Side-Chain Substitutions in a Nanobody Designed Against 8-oxo-dGTP Diphosphatase

The site considered here, on the 8-oxo-dGTP diphosphatase of Paenibacillus sp. BC26, is a stretch of strands and loops in which nonpolar side chains lie among charged groups and exposed backbone. A binder must cover the former without stranding the latter, since a polar group that loses its water needs a new partner. The binder is a 124-residue nanobody that reaches the site with all three of its binding loops, CDR1, CDR2 and CDR3. Every structure and outcome below comes from computational prediction of the interface, and none has been measured.

Target sequence: MERTSDATGCTIFDEFGRILLVHHTYGKKKWAIPGGVVESGESSWEAAVRECREEIKIEVTDLSLSGVYFLSHRDAYVFIFRANEFSGIPTPDGKEINEYAILI

Starting nanobody sequence: DVQLVESGGGLVQPGGSLRLSCAYSGSIFLVFRADWYRQAPGKERELVAGILTGYNKVADSTNYADSVKGRFTISRDSAKNTVYLQMNSLKPEDTAVYYCNANVLSALEIYNYWGQGTQVTVSS

The predicted pose of the binder on its target:
Amino acid sequence: MERTSDATGCTIFDEFGRILLVHHTYGKKKWAIPGGVVESGESSWEAAVRECREEIKIEVTDLSLSGVYFLSHRDAYVFIFRANEFSGIPTPDGKEINEYAILI
Amino acid sequence: DVQLVESGGGLVQPGGSLRLSCAYSGSIFLVFRADWYRQAPGKERELVAGILTGYNKVADSTNYADSVKGRFTISRDSAKNTVYLQMNSLKPEDTAVYYCNANVLSALEIYNYWGQGTQVTVSS
């Protein structure tokens, strides 16, 4: 079996300490932090920024690494970043993120 | 795989105290919210206390059911992956099975988990 690609995601907190989550309409259909697969030719850092822009129109301008985890069953790493600075208004891709814990 | 395990229940006299613990194990990246619920025989499960983890220099936010305010305190110890419920001035009506429930980040997704429960009995 070929290796699965590494994944990356970004935690984004508002001024009240509430985390931004997105709800995927594809795949597992679960609430998640913005993120996805690291693509060929990009770092996990670059992928995290790209995913935030693509999924919710948030431009992350400063981030730090929160953790790196190995998923043995997938033979792949997951990189979790924290957005220290960002701009934009979360604009989900045609999907309502209406759970109170999601944006508060 | 994530697992929540409650402990600290038991038999106690009215006016007594107990400290419940909810320990998390498994692949947990962050815990965003943890709650204590309770269920007495023949009754619906009810929220007792909750704690929302604060980030960005924001303090944790807690909430309590009116029936336990001033007597119970929820707290957490992130180093031990544990949430506590300090229960003081216990009354017979506090008798119930107590459950912890948590929203955690594992990989990129949020999951909700329940513990199996711990019995608290307040009786003379």

Residues are numbered sequentially along each chain, without an antibody numbering scheme. Edits are always in the nanobody, and each variant is made from and compared with the working design, the best obtained up to that point.

(1) Tyr111→Gln replaces a CDR3 ring that rests against target Lys30. Predicted binding is essentially unchanged, and the starting sequence remains the working design. Glutamine only grazes the lysine, which suggests that the original contact contributes little.

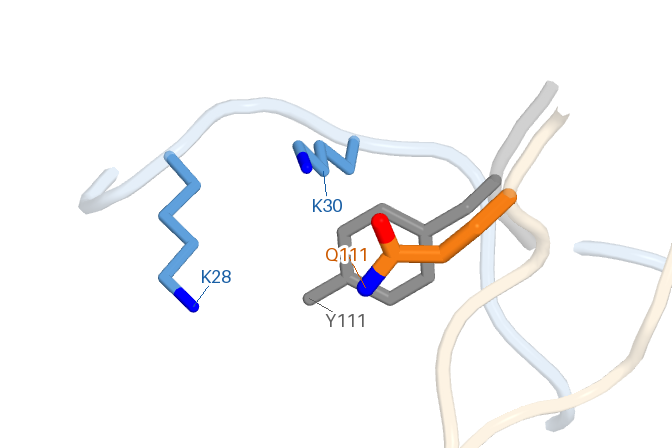
Tyr111→Gln is shown near target Lys28 and Lys30, with the old side chain gray, the new one orange and target residues blue, as in all the close-ups. Only one of the repeated predictions is pictured each time, with dashes for its possible hydrogen bonds; the text goes by what most predictions agree on, which may be fewer bonds.

(2) Gly54→Lys adds a side chain at a CDR2 position that has no steady contact with the target. The edit is computed to be favorable and enters the working design. Lysine lies against target Gly17 and Ile104, while the neighboring nanobody Tyr55 gains both packing and a backbone-to-backbone hydrogen bond with Gly17. The benefit may come from the lysine's hydrocarbon stem and from a better-seated loop.

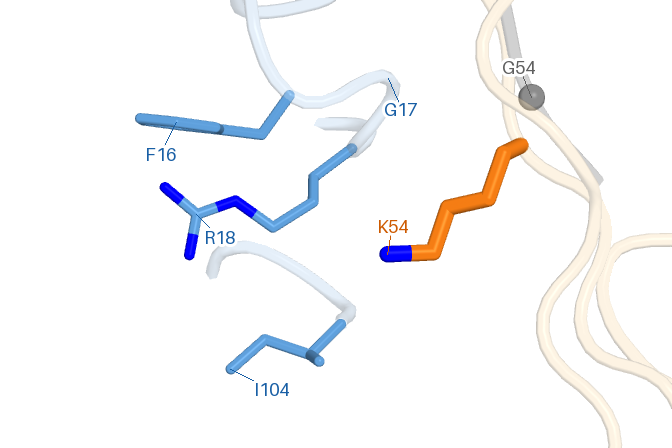
Gly54→Lys is shown with target Phe16, Gly17, Arg18 and Ile104.

(3) Asn56→Thr/Leu105→Lys alters a CDR2 asparagine, hydrogen-bonded to target Arg82 and the backbone of target Asp14, and a CDR3 leucine that contacts target Ile33. The variant is a far poorer predicted binder. No reliable binding arrangement emerges, so its contacts are unknown. Threonine may be too short for the hydrogen bonds, and lysine may bring charge into a nonpolar patch, but the effects cannot be separated.

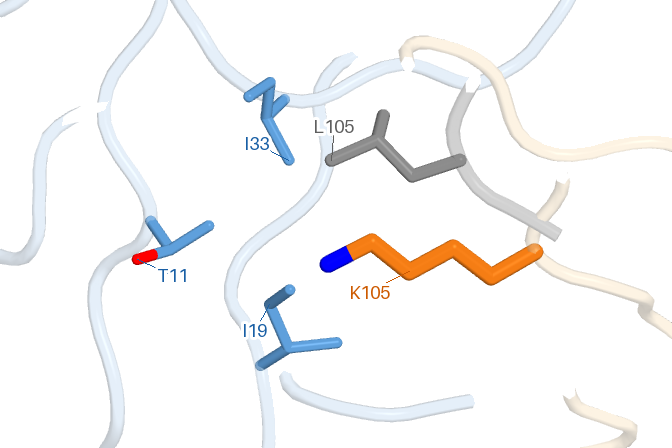
Leu105→Lys is shown with target Thr11, Ile19 and Ile33.

(4) Val58→Gly/Leu105→Asp removes the CDR2 side chain covering target Phe16 and Gly17 and replaces the leucine beside target Ile33. The pair is predicted to destabilize the complex severely, and again the model cannot place the nanobody with confidence. Both charged replacements at 105 are consistent with a need for nonpolar character there, although neither is tested alone.

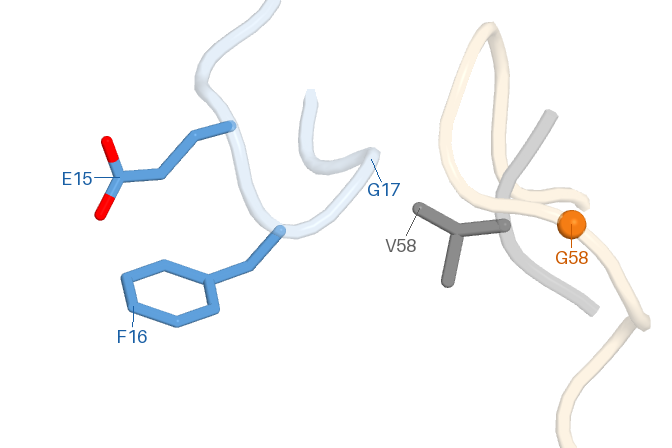
Val58→Gly is shown with target Glu15, Phe16 and Gly17, with the variant superimposed on the earlier design's pose.

(5) Ala107→Ile/Leu108→Asn changes adjacent CDR3 residues. The alanine just brushes target Leu71, Arg74, Val78 and Ile80, whereas the leucine contacts target Thr8, Ile33, Gly35 and Val78 and shares a backbone hydrogen bond with Ile33. This variant is expected to be a weaker binder. Isoleucine reaches target Tyr69, Val78 and Ile80, but asparagine retains only the bond and packing with Ile33, and nanobody Phe29 and Phe32 lose contacts. The gain at 107 apparently cannot offset these losses.

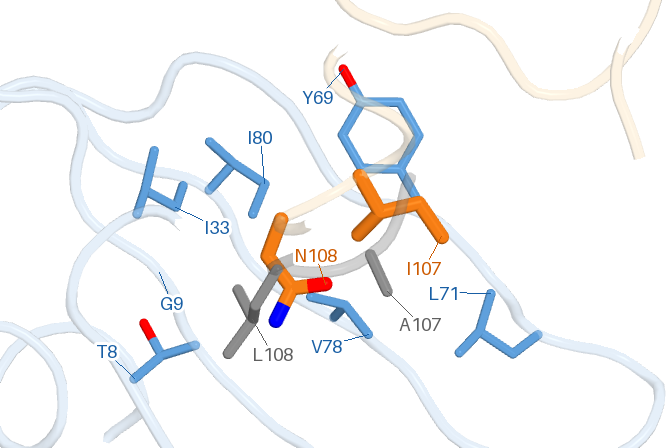
Ala107→Ile/Leu108→Asn is shown with target Thr8, Ile33, Tyr69, Val78 and Ile80.

(6) Ile110→His replaces a CDR3 residue that sits against target Leu21 and Trp31 and pairs its backbone with that of Trp31. The computed effect is unfavorable. Histidine keeps the hydrogen bond and the Leu21 contact but no longer packs with Trp31, and the nanobody shifts, trading several CDR1 and CDR2 contacts for others. A flat, polar ring probably fits this nonpolar surface less well than a branched hydrocarbon.

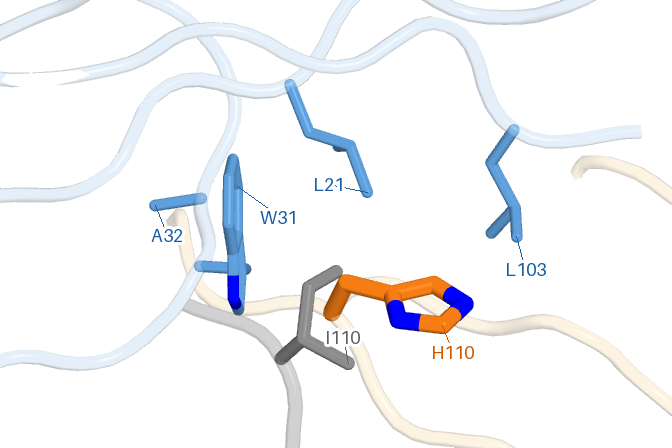
Ile110→His is shown with target Leu21, Trp31, Ala32 and Leu103.

(7) Val58→Ile adds one carbon to the side chain lying over target Phe16 and Gly17. The result is a poorer predicted binder. Isoleucine holds Phe16 but loses Gly17, so even a conservative enlargement seems to spoil the close approach to this target loop.

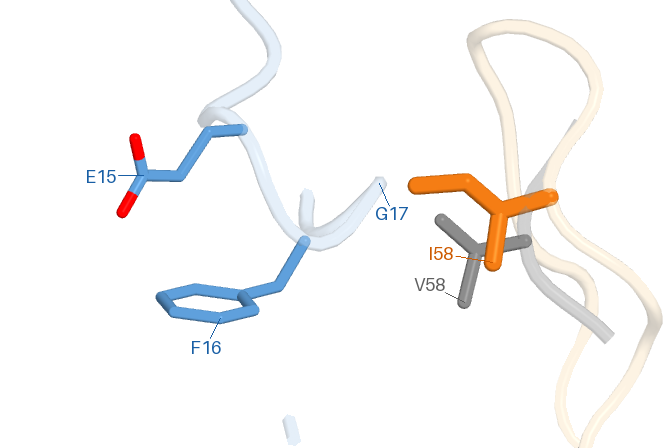
Val58→Ile is shown with target Glu15, Phe16 and Gly17.

(8) Leu108→Pro acts on the leucine that contacts target Thr8, Ile33, Gly35 and Val78. It is predicted to destabilize the complex. The backbone bond to Ile33 survives and nanobody Ala107 gains a contact with target Ile80, but all the packing at 108 disappears. Proline's ring, tied back onto its own backbone, presumably lacks the necessary reach.

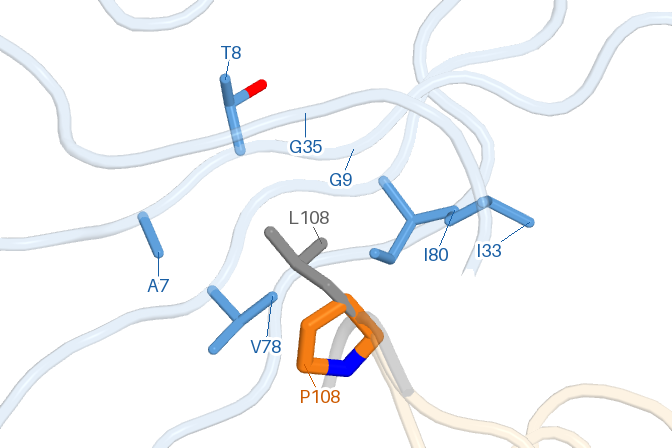
Leu108→Pro is shown with target Thr8, Ile33, Gly35, Val78 and Ile80.

(9) Ser27→Asp/Leu52→Phe combines a CDR1 position lacking any steady contact with a CDR2 leucine that touches target Ile104. Together the edits are computed to be unfavorable. Aspartate only skims target Leu71, and phenylalanine keeps the Ile104 contact, so the contacts offer no clear explanation.

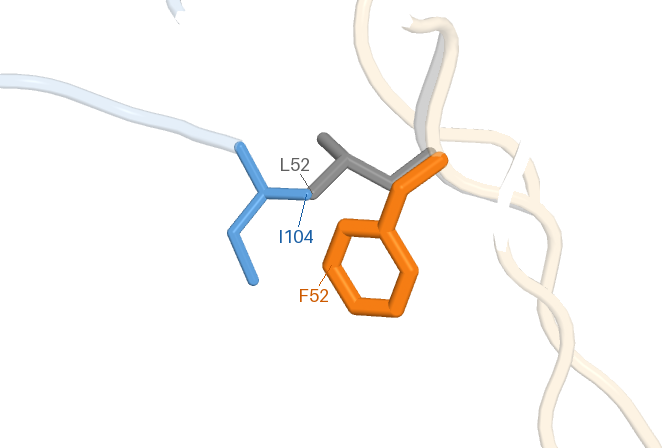
Leu52→Phe is shown with target Ile104.

(10) Lys54→His/Val58→Gly replaces the lysine against target Gly17 and Ile104 and the valine against target Phe16 and Gly17. A much weaker binder is expected. Histidine contacts Phe16 and Gly17 and hydrogen-bonds to the Phe16 backbone, while glycine makes no lasting contact. Nanobody Tyr55 gains a hydrogen bond to target Arg82 but gives up both its bond and its packing with Gly17. The new bonds seem a poor exchange for the earlier grip on this loop, though neither edit can be singled out.

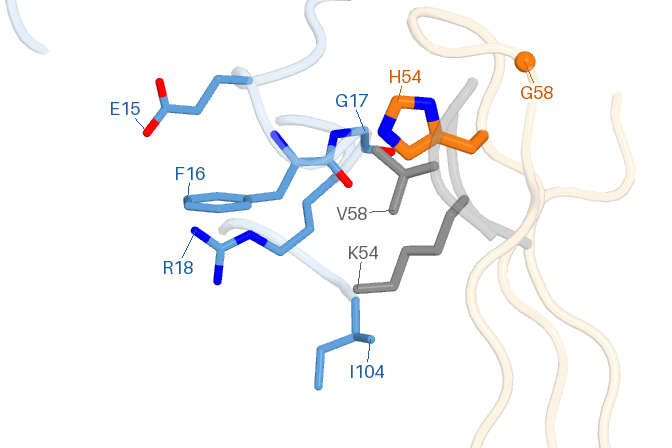
Lys54→His/Val58→Gly is shown with target Phe16, Gly17, Arg18 and Ile104.

(11) Tyr55→Gln removes the CDR2 ring that contacts target Phe13 and Gly17, at the residue whose backbone bonds to Gly17. The variant is a poorer predicted binder. Glutamine retains only the Phe13 contact, and nanobody Val58 also loses Gly17. The ring may therefore help to position its neighbors as well as covering target surface.

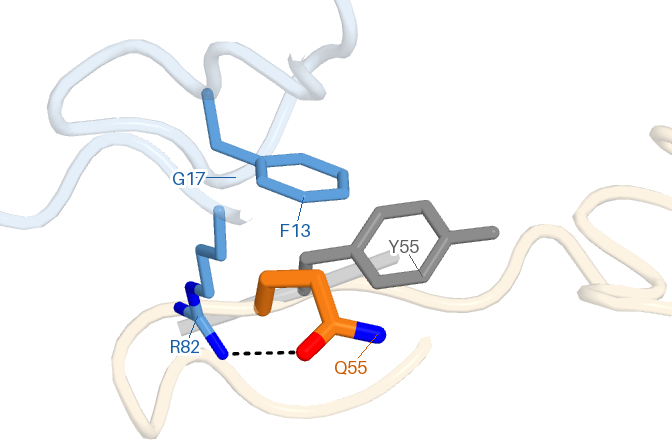
Tyr55→Gln is shown with target Phe13, Gly17 and Arg82.

(12) Phe32→Ile exchanges a CDR1 ring resting on target Ile19 for a branched aliphatic side chain. This is predicted to stabilize the complex, and the variant becomes the working design. Isoleucine keeps Ile19 and also touches target Leu103. A smaller, nonplanar group may settle more easily between these aliphatic residues.

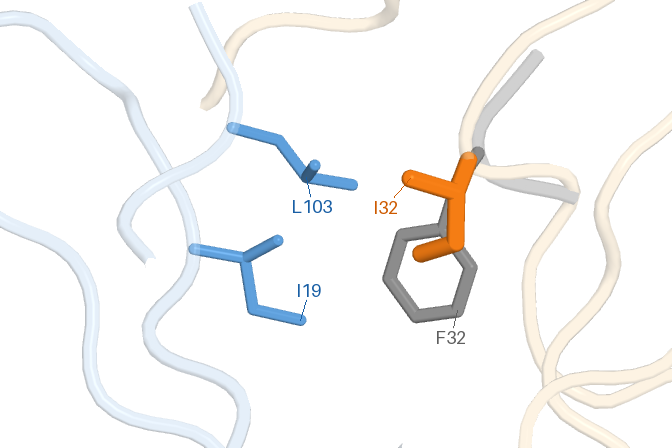
Phe32→Ile is shown with target Ile19 and Leu103.

(13) Phe29→Val/Glu109→Arg pairs edits in CDR1 and CDR3. The phenylalanine contacts target Ser66, Tyr69 and Ile80 and hydrogen-bonds through its backbone to Tyr69, and the glutamate lies against target Lys30. The variant is expected to be a stronger binder, and both edits are carried forward. Valine preserves the packing with Tyr69 and Ile80, arginine lightly touches target Trp31 and Ala32, and nanobody Leu30 now meets target Phe13. A smaller residue at 29 may let CDR1 sit closer, but the gain cannot be assigned to either edit.

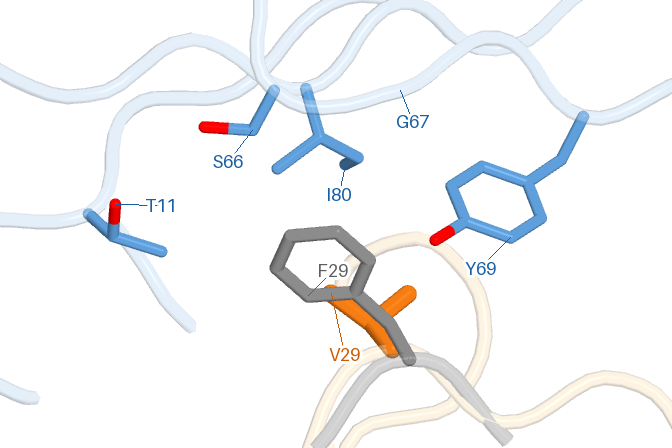
Phe29→Val is shown with target Thr11, Ser66, Tyr69 and Ile80.

(14) Leu108→Trp enlarges the side chain that now contacts target Thr8, Ile33 and Val78. The edit is computed to be strongly unfavorable. Tryptophan keeps Ile33, Val78 and the backbone bond but loses Thr8, and nanobody Tyr55 loses a contact it has acquired with target Ile19. The indole is probably too bulky to fit without disturbing the wider interface.

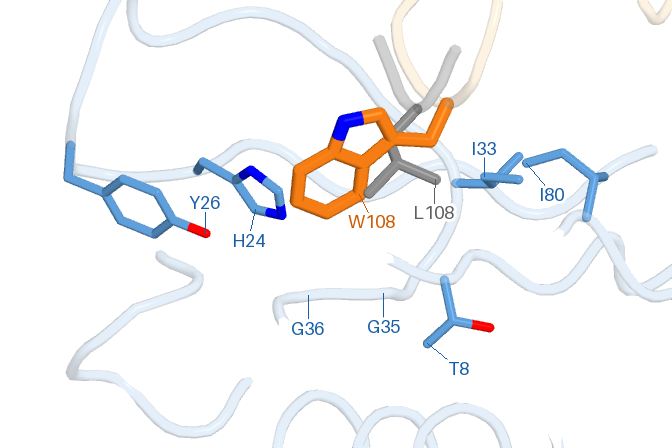
Leu108→Trp is shown with target Thr8, His24, Tyr26, Ile33 and Ile80.

(15) Ile28→Tyr/Leu108→Thr changes a CDR1 residue in marginal contact with target Tyr69, together with the same leucine against target Thr8, Ile33 and Val78. The pair gives a far poorer predicted binder. Tyrosine remains marginal, and threonine keeps only its packing and backbone bond with Ile33. Nanobody Leu30 and Tyr55 lose target Phe13 and Ile19, respectively. The short, polar threonine is the likelier cause, given the other results at 108, but it is not isolated here.

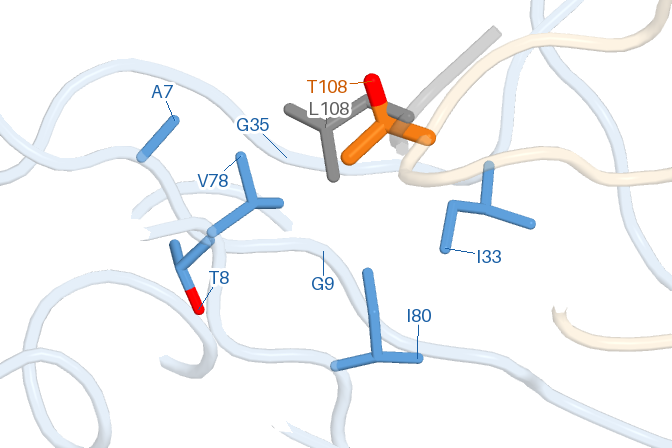
Leu108→Thr is shown with target Thr8, Ile33, Gly35, Val78 and Ile80.

(16) Val29→Asn puts an amide in place of the hydrocarbon against target Tyr69 and Ile80. A large destabilization of the complex is predicted. Asparagine scarcely reaches Tyr69, and nanobody Tyr55 and Ala107 lose target Ile19 and Val78, respectively. Because the two side chains are similar in size, polarity is the probable fault.

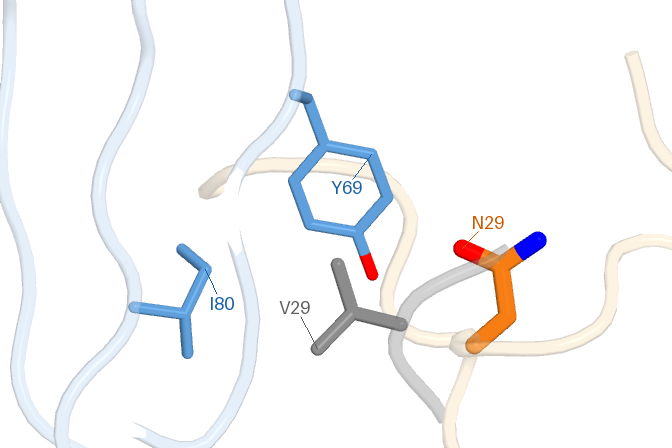
Val29→Asn is shown with target Tyr69 and Ile80.

(17) Ile32→Met/Tyr111→Ile replaces the isoleucine on target Ile19 and a tyrosine that by now has no steady contact. The computed effect is about neutral, and the working design stays as it is. Methionine touches target Ile19 and Leu21, while the new isoleucine stays clear of the target. Position 32 seems to accept more than one nonaromatic, nonpolar shape.

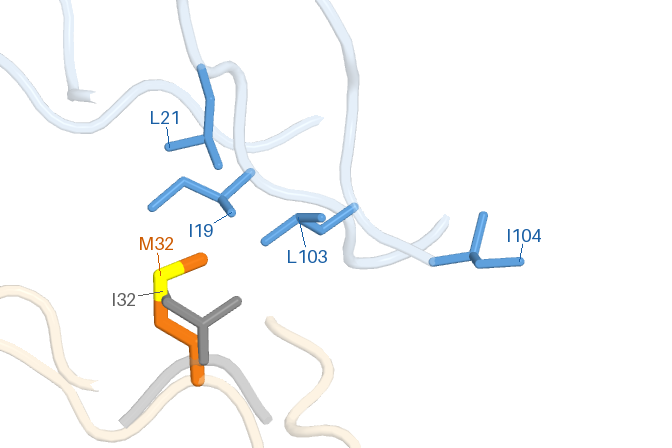
Ile32→Met is shown with target Ile19, Leu21, Leu103 and Ile104.

(18) Tyr55→Gln is made again, now in a design where the tyrosine contacts target Ile19 as well as Phe13 and Gly17. This variant is expected to be a much weaker binder. Glutamine keeps the Phe13 contact and, this time, the backbone bond to Gly17, but it packs with neither Gly17 nor Ile19. The larger penalty may reflect the greater surface that the ring now covers.

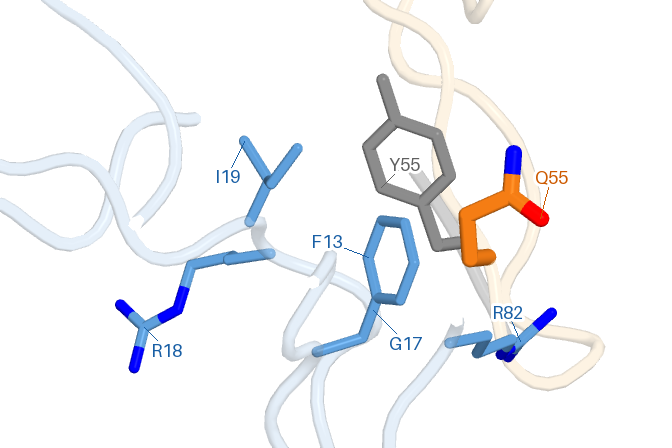
Tyr55→Gln is shown with target Phe13, Gly17, Arg18, Ile19 and Arg82.

(19) Tyr55→Met substitutes a flexible, nonpolar chain for the same ring on target Phe13, Gly17 and Ile19. The edit is computed to be unfavorable, though less so than glutamine in this background. Methionine likewise keeps only Phe13 and the backbone bond, while nanobody Ile32 and Leu52 gain target Leu103, and nanobody Lys54 gains target Arg18. Nonpolar character alone apparently does not replace the breadth of the ring.

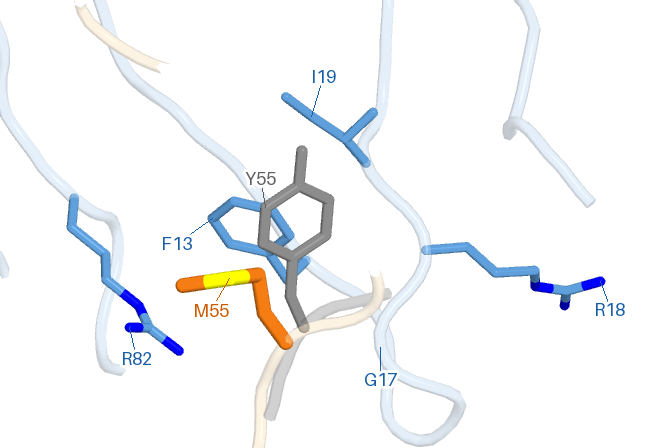
Tyr55→Met is shown with target Phe13, Gly17, Arg18, Ile19 and Arg82.

The best design overall is variant 13, which carries Phe29→Val/Phe32→Ile/Gly54→Lys/Glu109→Arg. It is a far better predicted binder than the starting nanobody, and its interface is modelled with confidence.

Final nanobody sequence: DVQLVESGGGLVQPGGSLRLSCAYSGSIVLVIRADWYRQAPGKERELVAGILTKYNKVADSTNYADSVKGRFTISRDSAKNTVYLQMNSLKPEDTAVYYCNANVLSALRIYNYWGQGTQVTVSS

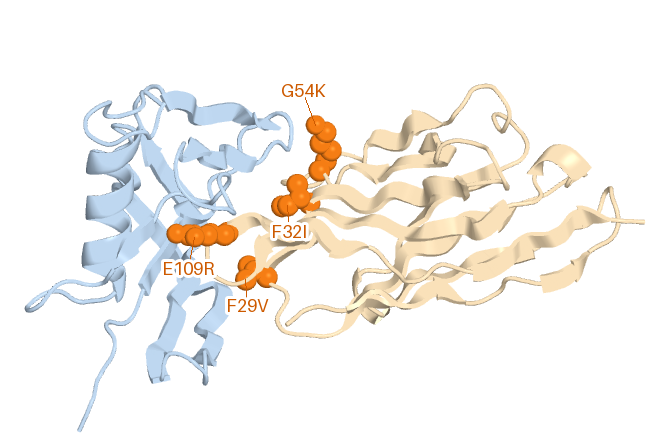
The whole final complex is shown with the target pale blue, the nanobody pale orange and the side chains that differ from the start as orange spheres.

Taken together, the predictions favor closely fitted nonpolar side chains around backbone hydrogen bonds to target Gly17, Trp31 and Ile33. In CDR3, they favor leucine at 108, against target Thr8, Ile33 and Val78, and isoleucine at 110, against target Leu21 and Trp31. In CDR2, they favor the tyrosine ring at 55 across target Phe13, Gly17 and Ile19, flanked by lysine at 54 and valine at 58. In CDR1, they favor a compact nonpolar residue at 29, against target Tyr69 and Ile80, and an aliphatic one at 32, against target Ile19. Nanobody Asn56, with its bonds to target Asp14 and Arg82, and Leu105, on target Ile33, appear worth keeping, although that evidence comes only from paired edits. Position 111 seems largely free to vary.

The predictions disfavor polar groups at 29, 108 and 110, loss of the ring at 55, the changes of size tried at 58 and 108, and, more tentatively, charge at 105. Several poorer predicted binders keep their backbone hydrogen bonds, which suggests that those bonds are not enough unless the side chains beside them also fit.